Editing a nanobody against a plant TIR domain

The target was a TIR domain-containing protein from rosids, possibly just one domain of the full protein. The binder was a nanobody of 113 residues. Both chains are numbered sequentially, without antibody numbering conventions.

Target sequence: MKHDVFISFRGTDTRYSFTSHLYDALQRKQIDAYIDDKLDGGEKIEPAILEGIEESFISVVIFSENYADSTFCLRELSKILECMETKQQMVLPVFYRLDPCQVQNLTGSYGDALCKHEKDCGSKEVESWRHALKEIANLKHY

Starting nanobody: QVQLQESGGGLVQPGGSLRLSCAASGTTSRILLLGWYRQAPGKERELVASIFIVDIPKYAESVEGRFTISRDNVKNTLYLQMNSLKPEDTAMYYCRDQPRNSWGQGTQVTVSS

Computed backbone of the complex, before any changes:
Amino acid sequence: MKHDVFISFRGTDTRYSFTSHLYDALQRKQIDAYIDDKLDGGEKIEPAILEGIEESFISVVIFSENYADSTFCLRELSKILECMETKQQMVLPVFYRLDPCQVQNLTGSYGDALCKHEKDCGSKEVESWRHALKEIANLKHY
Amino acid sequence: QVQLQESGGGLVQPGGSLRLSCAASGTTSRILLLGWYRQAPGKERELVASIFIVDIPKYAESVEGRFTISRDNVKNTLYLQMNSLKPEDTAMYYCRDQPRNSWGQGTQVTVSS
């Protein structure tokens, strides 16, 4: 494993608040955290980011208000789910200023975002994002 | 390799308290996610509580409000403070380094009048 922790997050929500504090706390404990704050600009995740997810001991997913607005975040999340299911990689969901039920039931901003993505993206890919959100938001017993 | 050793179990009356400890030794750098699990006779091992290295805890619903997980990174020790104990908390309790799937040997907790 090249990294201790991969952090998936929405940069516009948490880059300069929760995520930077988490990153600083990890750095003070000498934990190698892979953090990549890509803005929505591409439809494809770079191979280095996919490798970063695969080569981390834990993936931390920070669910915030606008996480599901980013198709980049949702594609990361799909890869994280794949690694959890195929490699038994540990996944730690964190809900930042967000009721977990919103993600678990795909309501509020999460429902609105996915509805928008159905218009702009393939329905099969959007369904895979719905699946990944529900699976990871409901992790209670691993 | 990390080695985990639990202690602090015993016999206690309902409503009582116990504090479990889990001492980590060997290669103790970068212990990211520690958890307490328990296994009652005839049941599967279940997660009770876990704590991420930056002190973010999670609890099973059955123990929330009664148990408190904590860690001391200087002593490399994980704790579980168990209050308001019930007979259904009777189990062998195990410490685990979750990402590495490393387990301790367990400590028995028995809650009986």

The target's site was a hydrophobic patch formed by the strand residues Val5, Ile58, Val60, Met90 and Leu92 and a helix bearing Leu22, Ala25, Leu26 and Lys29. Around it lay loops carrying Asp4, Ile31, Phe57 and the C-terminal Lys140, His141 and Tyr142. Nothing was assayed; every structure and every effect on binding was predicted by a model. Each round applied script-chosen edits to the template, the best design so far, and was compared with it.

Round 1 made Arg30→Lys/Ile56→Leu/Lys58→His. Arg30, in CDR1, had formed a salt bridge with target Asp4 and touched target Ile31. In CDR2, Ile56 had no steady partner, while Lys58 met target Leu92 and hydrogen-bonded to the backbone of target Pro93. The change seemed to help predicted binding, and this became the template. Lys30 kept the positive charge and the same contacts, Leu56 reached target Phe18, and His58 had no lasting contact. No single edit could be credited.

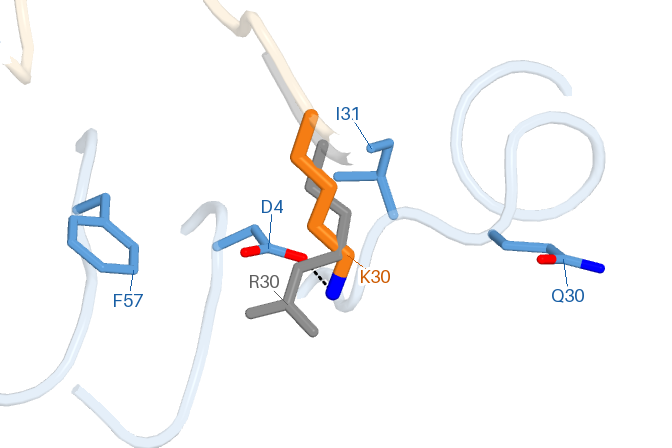
Arg30→Lys beside target Asp4 and Ile31, with the old side chain gray, the new one orange and target residues blue. The close-ups each come from a single predicted structure, whose polar contacts are dashed; the text counts only contacts that most of the models share.

Round 2 tried Ile53→Leu in CDR2, where isoleucine had rested against target Lys29 and Ile31. The model's verdict was that binding suffered badly. Leu53 traded target Ile31 for Leu26, and binder Lys30, Leu32 and Val54 each lost a contact. The two side chains are equally large but branch at different carbons, so shape probably mattered here.

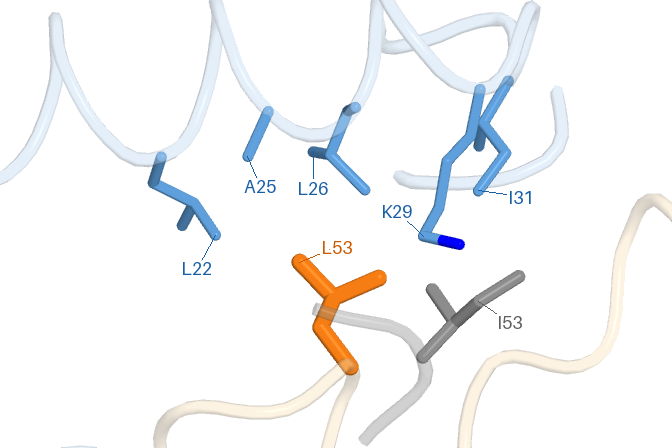
Ile53→Leu near target Leu26, Lys29 and Ile31.

Round 3 combined Leu32→Gln/Phe52→Leu/Val54→Ile. Leu32, in CDR1, had touched target Asp4, Ile31 and Ile58. In CDR2, Phe52 had sat among target Val5, Leu26, Val60 and Leu92, and Val54 against target Ala25, Leu26 and Lys29. Given these edits, the model expected greatly diminished binding. It could not place the nanobody reliably, leaving no contacts to read. Added polarity, a lost ring or extra bulk could each have contributed.

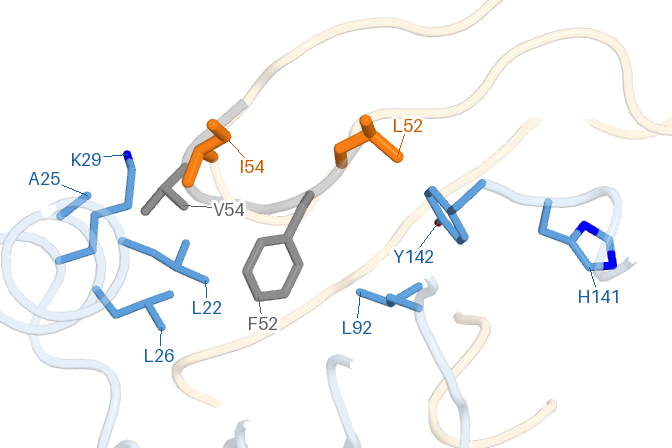
Phe52→Leu and Val54→Ile with target Ala25, Leu26, Lys29 and Leu92.

Round 4 returned to the leucine beside target Asp4, Ile31 and Ile58 with Leu32→Trp. The change seemed to hurt predicted binding severely. Tryptophan reached target Val5 and Phe57, but binder Phe52 lost target Val5 and Leu26. The bulky indole probably gained its contacts by displacing a neighbor.

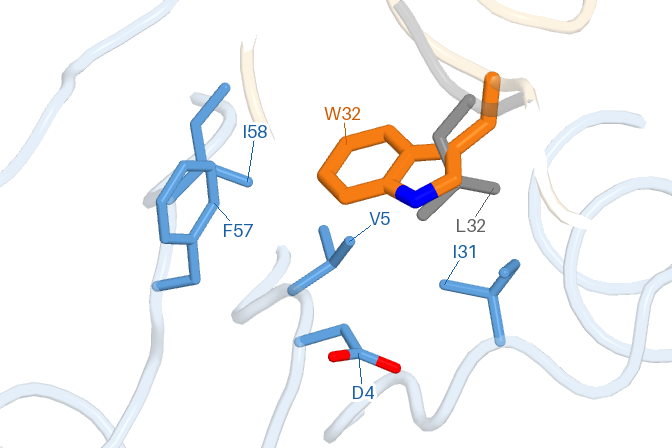
Leu32→Trp among target Val5, Ile31, Phe57 and Ile58, with the old binder laid onto the new pose.

Round 5 made Leu32→Ile/Leu33→Phe/Phe52→Val. Leu32 had bordered target Ile31 and Ile58, its CDR1 neighbor Leu33 had touched target Met90, and Phe52 had covered the central patch. The computed verdict was much weaker binding. No trustworthy pose emerged. Valine may have left the ring's space unfilled, though the other edits could also have been responsible.

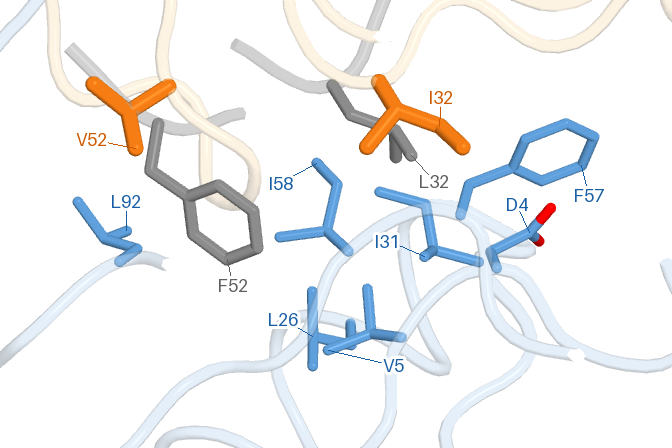
Leu32→Ile and Phe52→Val near target Val5, Leu26, Ile58 and Leu92.

Round 6 introduced Leu32→Pro/Ile53→Arg/Arg96→Lys. Leu32 and Ile53 had shared target Ile31, and Arg96, in CDR3, had only grazed target His141. With these edits, the model expected far poorer binding. The docking was too uncertain to interpret. Proline restricts the backbone, and arginine at 53 would bring positive charge near target Lys29; either might have been costly.

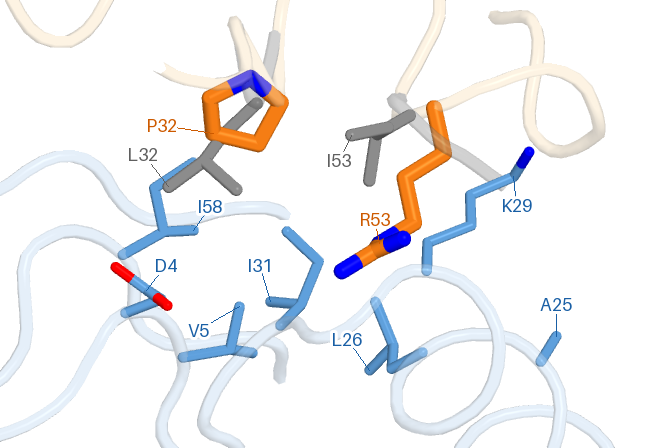
Leu32→Pro and Ile53→Arg near target Lys29, Ile31 and Ile58, with the variant laid onto the earlier design's pose.

Round 7 tested Val54→Tyr, replacing the side chain that lay against target Ala25, Leu26 and Lys29. The change seemed to hurt considerably in the prediction. Tyrosine merely brushed target Ala25 and Arg28. Binder Arg96 gained a hydrogen bond to the backbone of target Tyr142, but Phe52 lost target Val5 and Leu26. The ring was probably too large to nestle against the helix.

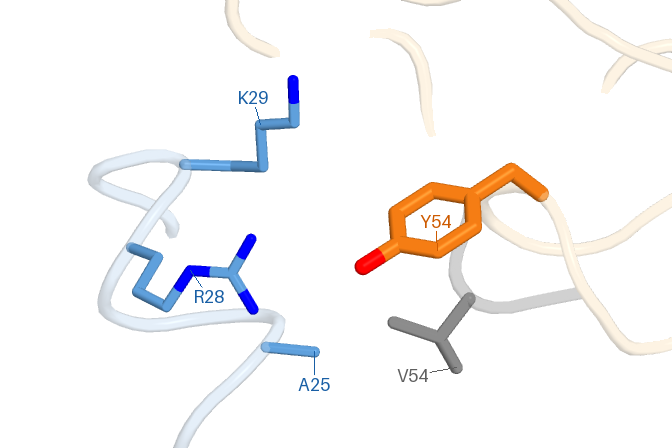
Val54→Tyr beside target Ala25, Arg28 and Lys29, with the old binder laid onto the new pose.

Round 8 made Leu32→Phe, again replacing the leucine at target Asp4, Ile31 and Ile58. The model judged that it hurt binding, though less than tryptophan had. Phenylalanine kept those partners and added target Val5, which binder Phe52 lost. Binder Lys30 also lost its packing, although Arg100 gained a salt bridge to target Asp4. Both aromatic edits thus seemed to compete with Phe52 for space.

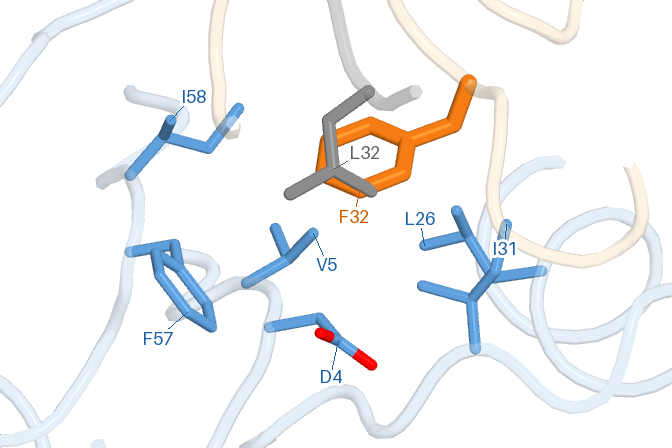
Leu32→Phe among target Asp4, Val5, Ile31 and Ile58.

Round 9 combined Leu33→Asn/Phe52→Arg/Pro99→Val. Leu33 had met target Met90, Phe52 the central patch, and Pro99, in CDR3, target Ile58. Given this set, the model expected sharply diminished binding. It found no dependable arrangement. A charged arginine on a hydrophobic surface was a plausible cause, but was not tested alone.

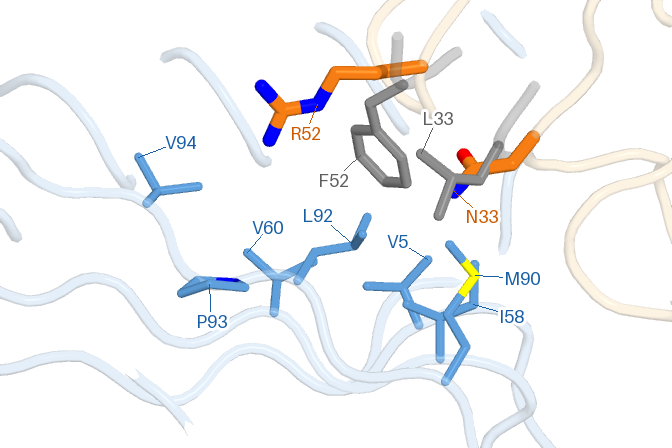
Phe52→Arg and Leu33→Asn near target Val5, Val60, Met90 and Leu92.

Round 10 made Ile53→Tyr/Val54→Leu/Pro99→Val. Ile53 had touched target Lys29 and Ile31, Val54 the target helix, and Pro99 target Ile58. The change seemed to do great harm to predicted binding. The nanobody's position was again uncertain. Enlarging adjacent CDR2 side chains may have crowded the helix.

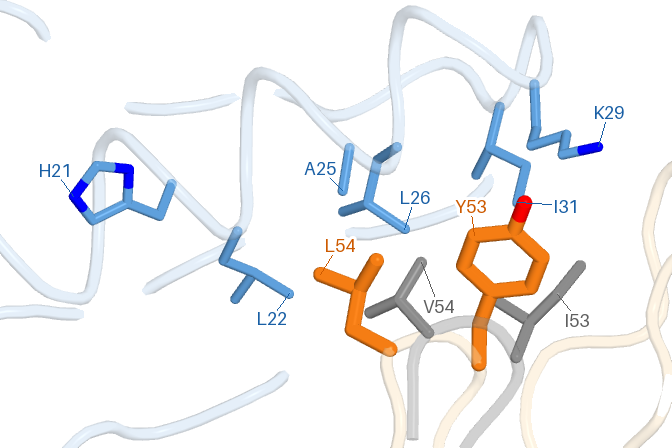
Ile53→Tyr and Val54→Leu near target Ala25, Leu26, Lys29 and Ile31.

Round 11 took Pro99→Val alone, removing the proline that lay against target Ile58. The model's verdict was that it helped binding, and the edit joined the template. Valine leaned on target Phe57 instead, perhaps because its branched side chain and freer backbone suited that aromatic edge. This suggested that the losses in rounds 9 and 10 came from the accompanying edits.

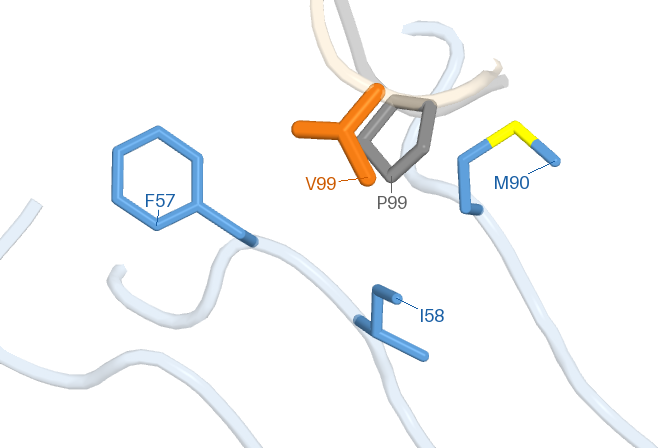
Pro99→Val beside target Phe57, Ile58 and Met90.

Round 12 tried Ser29→Asp in CDR1, where serine had no regular contact with the target. Given this edit, the model expected essentially unaltered binding, and the template stayed as it was. Aspartate found no partner either, so its charge probably remained in solvent.

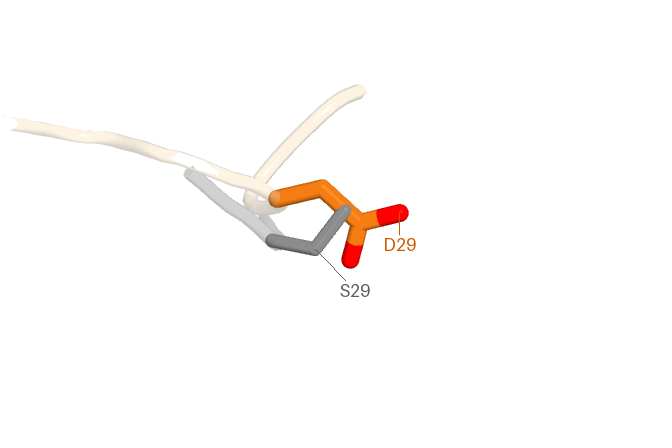
Ser29→Asp, with no target residue close enough to be drawn.

Round 13 isolated Val54→Leu at the contact with target Ala25, Leu26 and Lys29. The change seemed to hurt modelled binding badly. Leucine kept those partners, yet binder Phe52 lost target Val5 and Val60. As with tyrosine, a larger residue here apparently pushed the neighboring ring out of place.

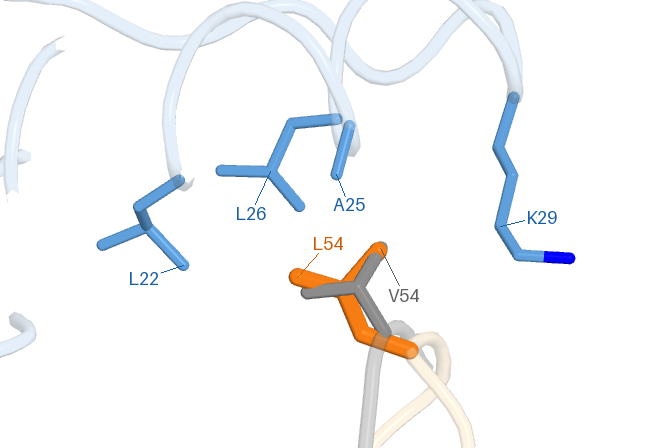
Val54→Leu against target Ala25, Leu26 and Lys29.

Round 14 made Leu32→Ile/His58→Ile/Tyr59→Leu. In this template Leu32 had touched target Asp4 and Ile31; in CDR2, His58 had skimmed target Tyr142 and Tyr59 had no steady partner. The computed verdict was a large loss of binding. Binder Ile32 exchanged target Ile31 for Ile58, the new isoleucine at binder position 58 met target Tyr142, and Leu59 made no lasting contact. Binder Phe52 lost target Ile58. These modest shifts did not explain so large a drop.

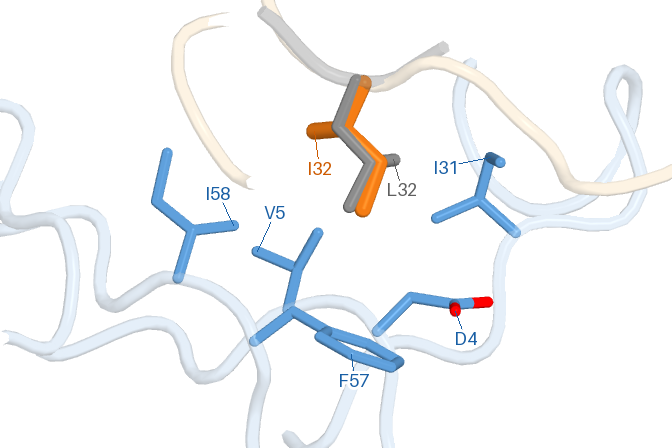
Leu32→Ile near target Asp4, Ile31 and Ile58.

Round 15 introduced Phe52→Tyr/Leu56→Val/Val99→Thr. Phe52 had contacted target Val5, Leu26, Ile58, Val60 and Leu92, while Leu56 met target Phe18 and Val99 met target Phe57. With these edits, the model expected much diminished binding. It offered no credible pose. Hydroxyl groups at 52 and 99 may have lacked partners on these nonpolar surfaces.

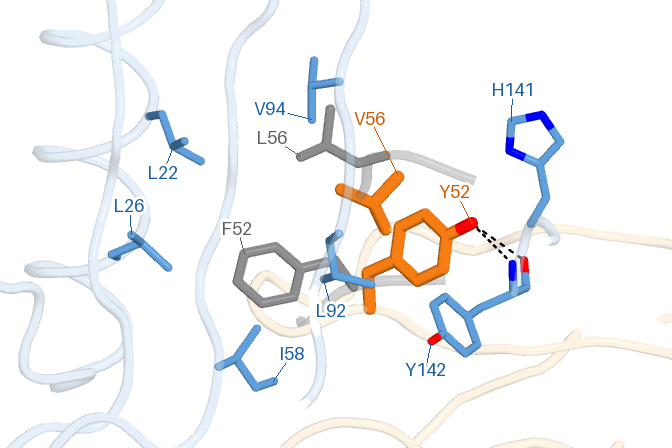
Phe52→Tyr and Leu56→Val near target Leu26, Ile58, Leu92 and Tyr142.

Round 16 combined Leu32→Val/Ile53→Thr/Leu56→Arg. Leu32 had touched target Asp4 and Ile31, Ile53 target Lys29 and Ile31, and Leu56 target Phe18. The change seemed very damaging to predicted binding. The complex could not be modelled with confidence. Each edit shrank a hydrophobic side chain or made it polar, and their effects could not be separated.

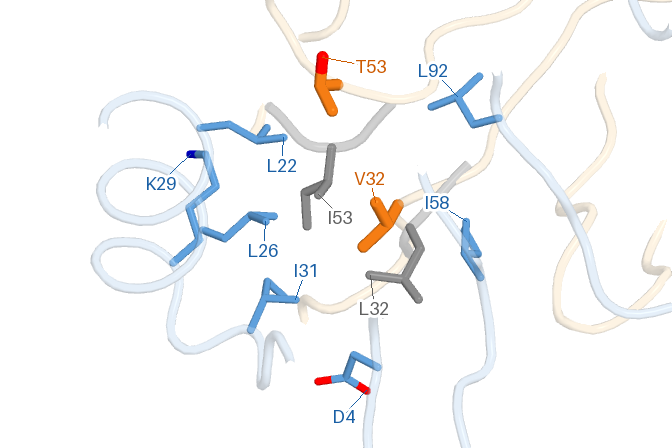
Leu32→Val and Ile53→Thr near target Asp4, Lys29 and Ile31, with the variant laid onto the earlier design's pose.

Round 17 made Asp55→Gly/Pro57→Thr/Gln98→Asp. Asp55 and Pro57, in CDR2, had no steady contacts, and Gln98, in CDR3, had grazed target Met90. The model judged that the set helped binding, and it became the template. Gly55 remained without a partner, Thr57 brushed target His141 and Tyr142, and Asp98 still only grazed target Met90. The gains appeared elsewhere: binder Leu33 reached target Leu92, Leu56 met target Tyr142, and Ser50 hydrogen-bonded to that tyrosine. Adding glycine and removing proline may have let CDR2 settle against the target's C-terminus, but no edit was isolated.

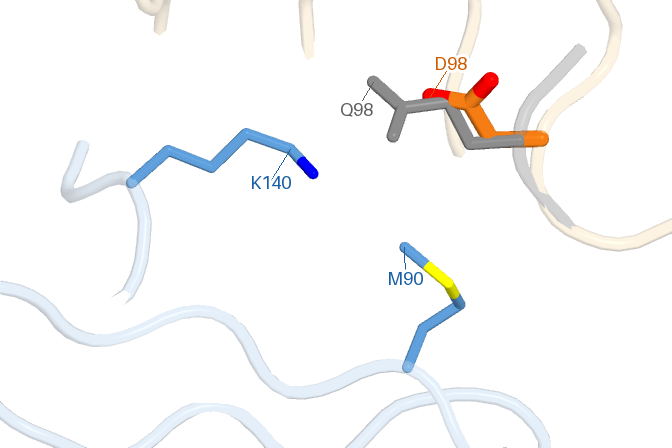
Gln98→Asp near target Met90 and Lys140.

That design was the best overall, with a confidently modelled interface and predicted binding far better than at the start. It carried Arg30→Lys/Asp55→Gly/Ile56→Leu/Pro57→Thr/Lys58→His/Gln98→Asp/Pro99→Val.

Final nanobody: QVQLQESGGGLVQPGGSLRLSCAASGTTSKILLLGWYRQAPGKERELVASIFIVGLTHYAESVEGRFTISRDNVKNTLYLQMNSLKPEDTAMYYCRDDVRNSWGQGTQVTVSS

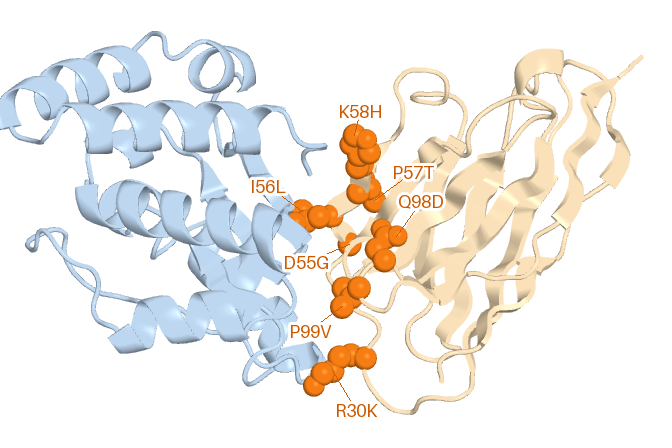
The final complex, with the target pale blue, the binder pale orange and side chains that differ from the start as orange spheres.

The predictions favored a closely fitted hydrophobic core. Binder Phe52 covered target Val5, Leu26, Ile58, Val60 and Leu92, and every variant replacing it did far worse, though always alongside other edits. Single edits supported its neighbors more directly: leucine rather than an aromatic at 32, isoleucine rather than leucine at 53, and compact valine at 54 against the target helix.

At the rim, the model favored valine over proline at 99, beside target Phe57 and Ile58, and the best designs kept a positive charge at 30 facing target Asp4. In the final complex, binder Leu33, Ser50, Leu56 and His58 gathered around target Tyr142, with His58 also hydrogen-bonding to the backbone of target His141 and framework Leu47 touching target Lys140. The predictions argued against extra bulk at 32 or 54, against sacrificing Phe52's contacts for new ones and, less certainly, against polar groups in the core.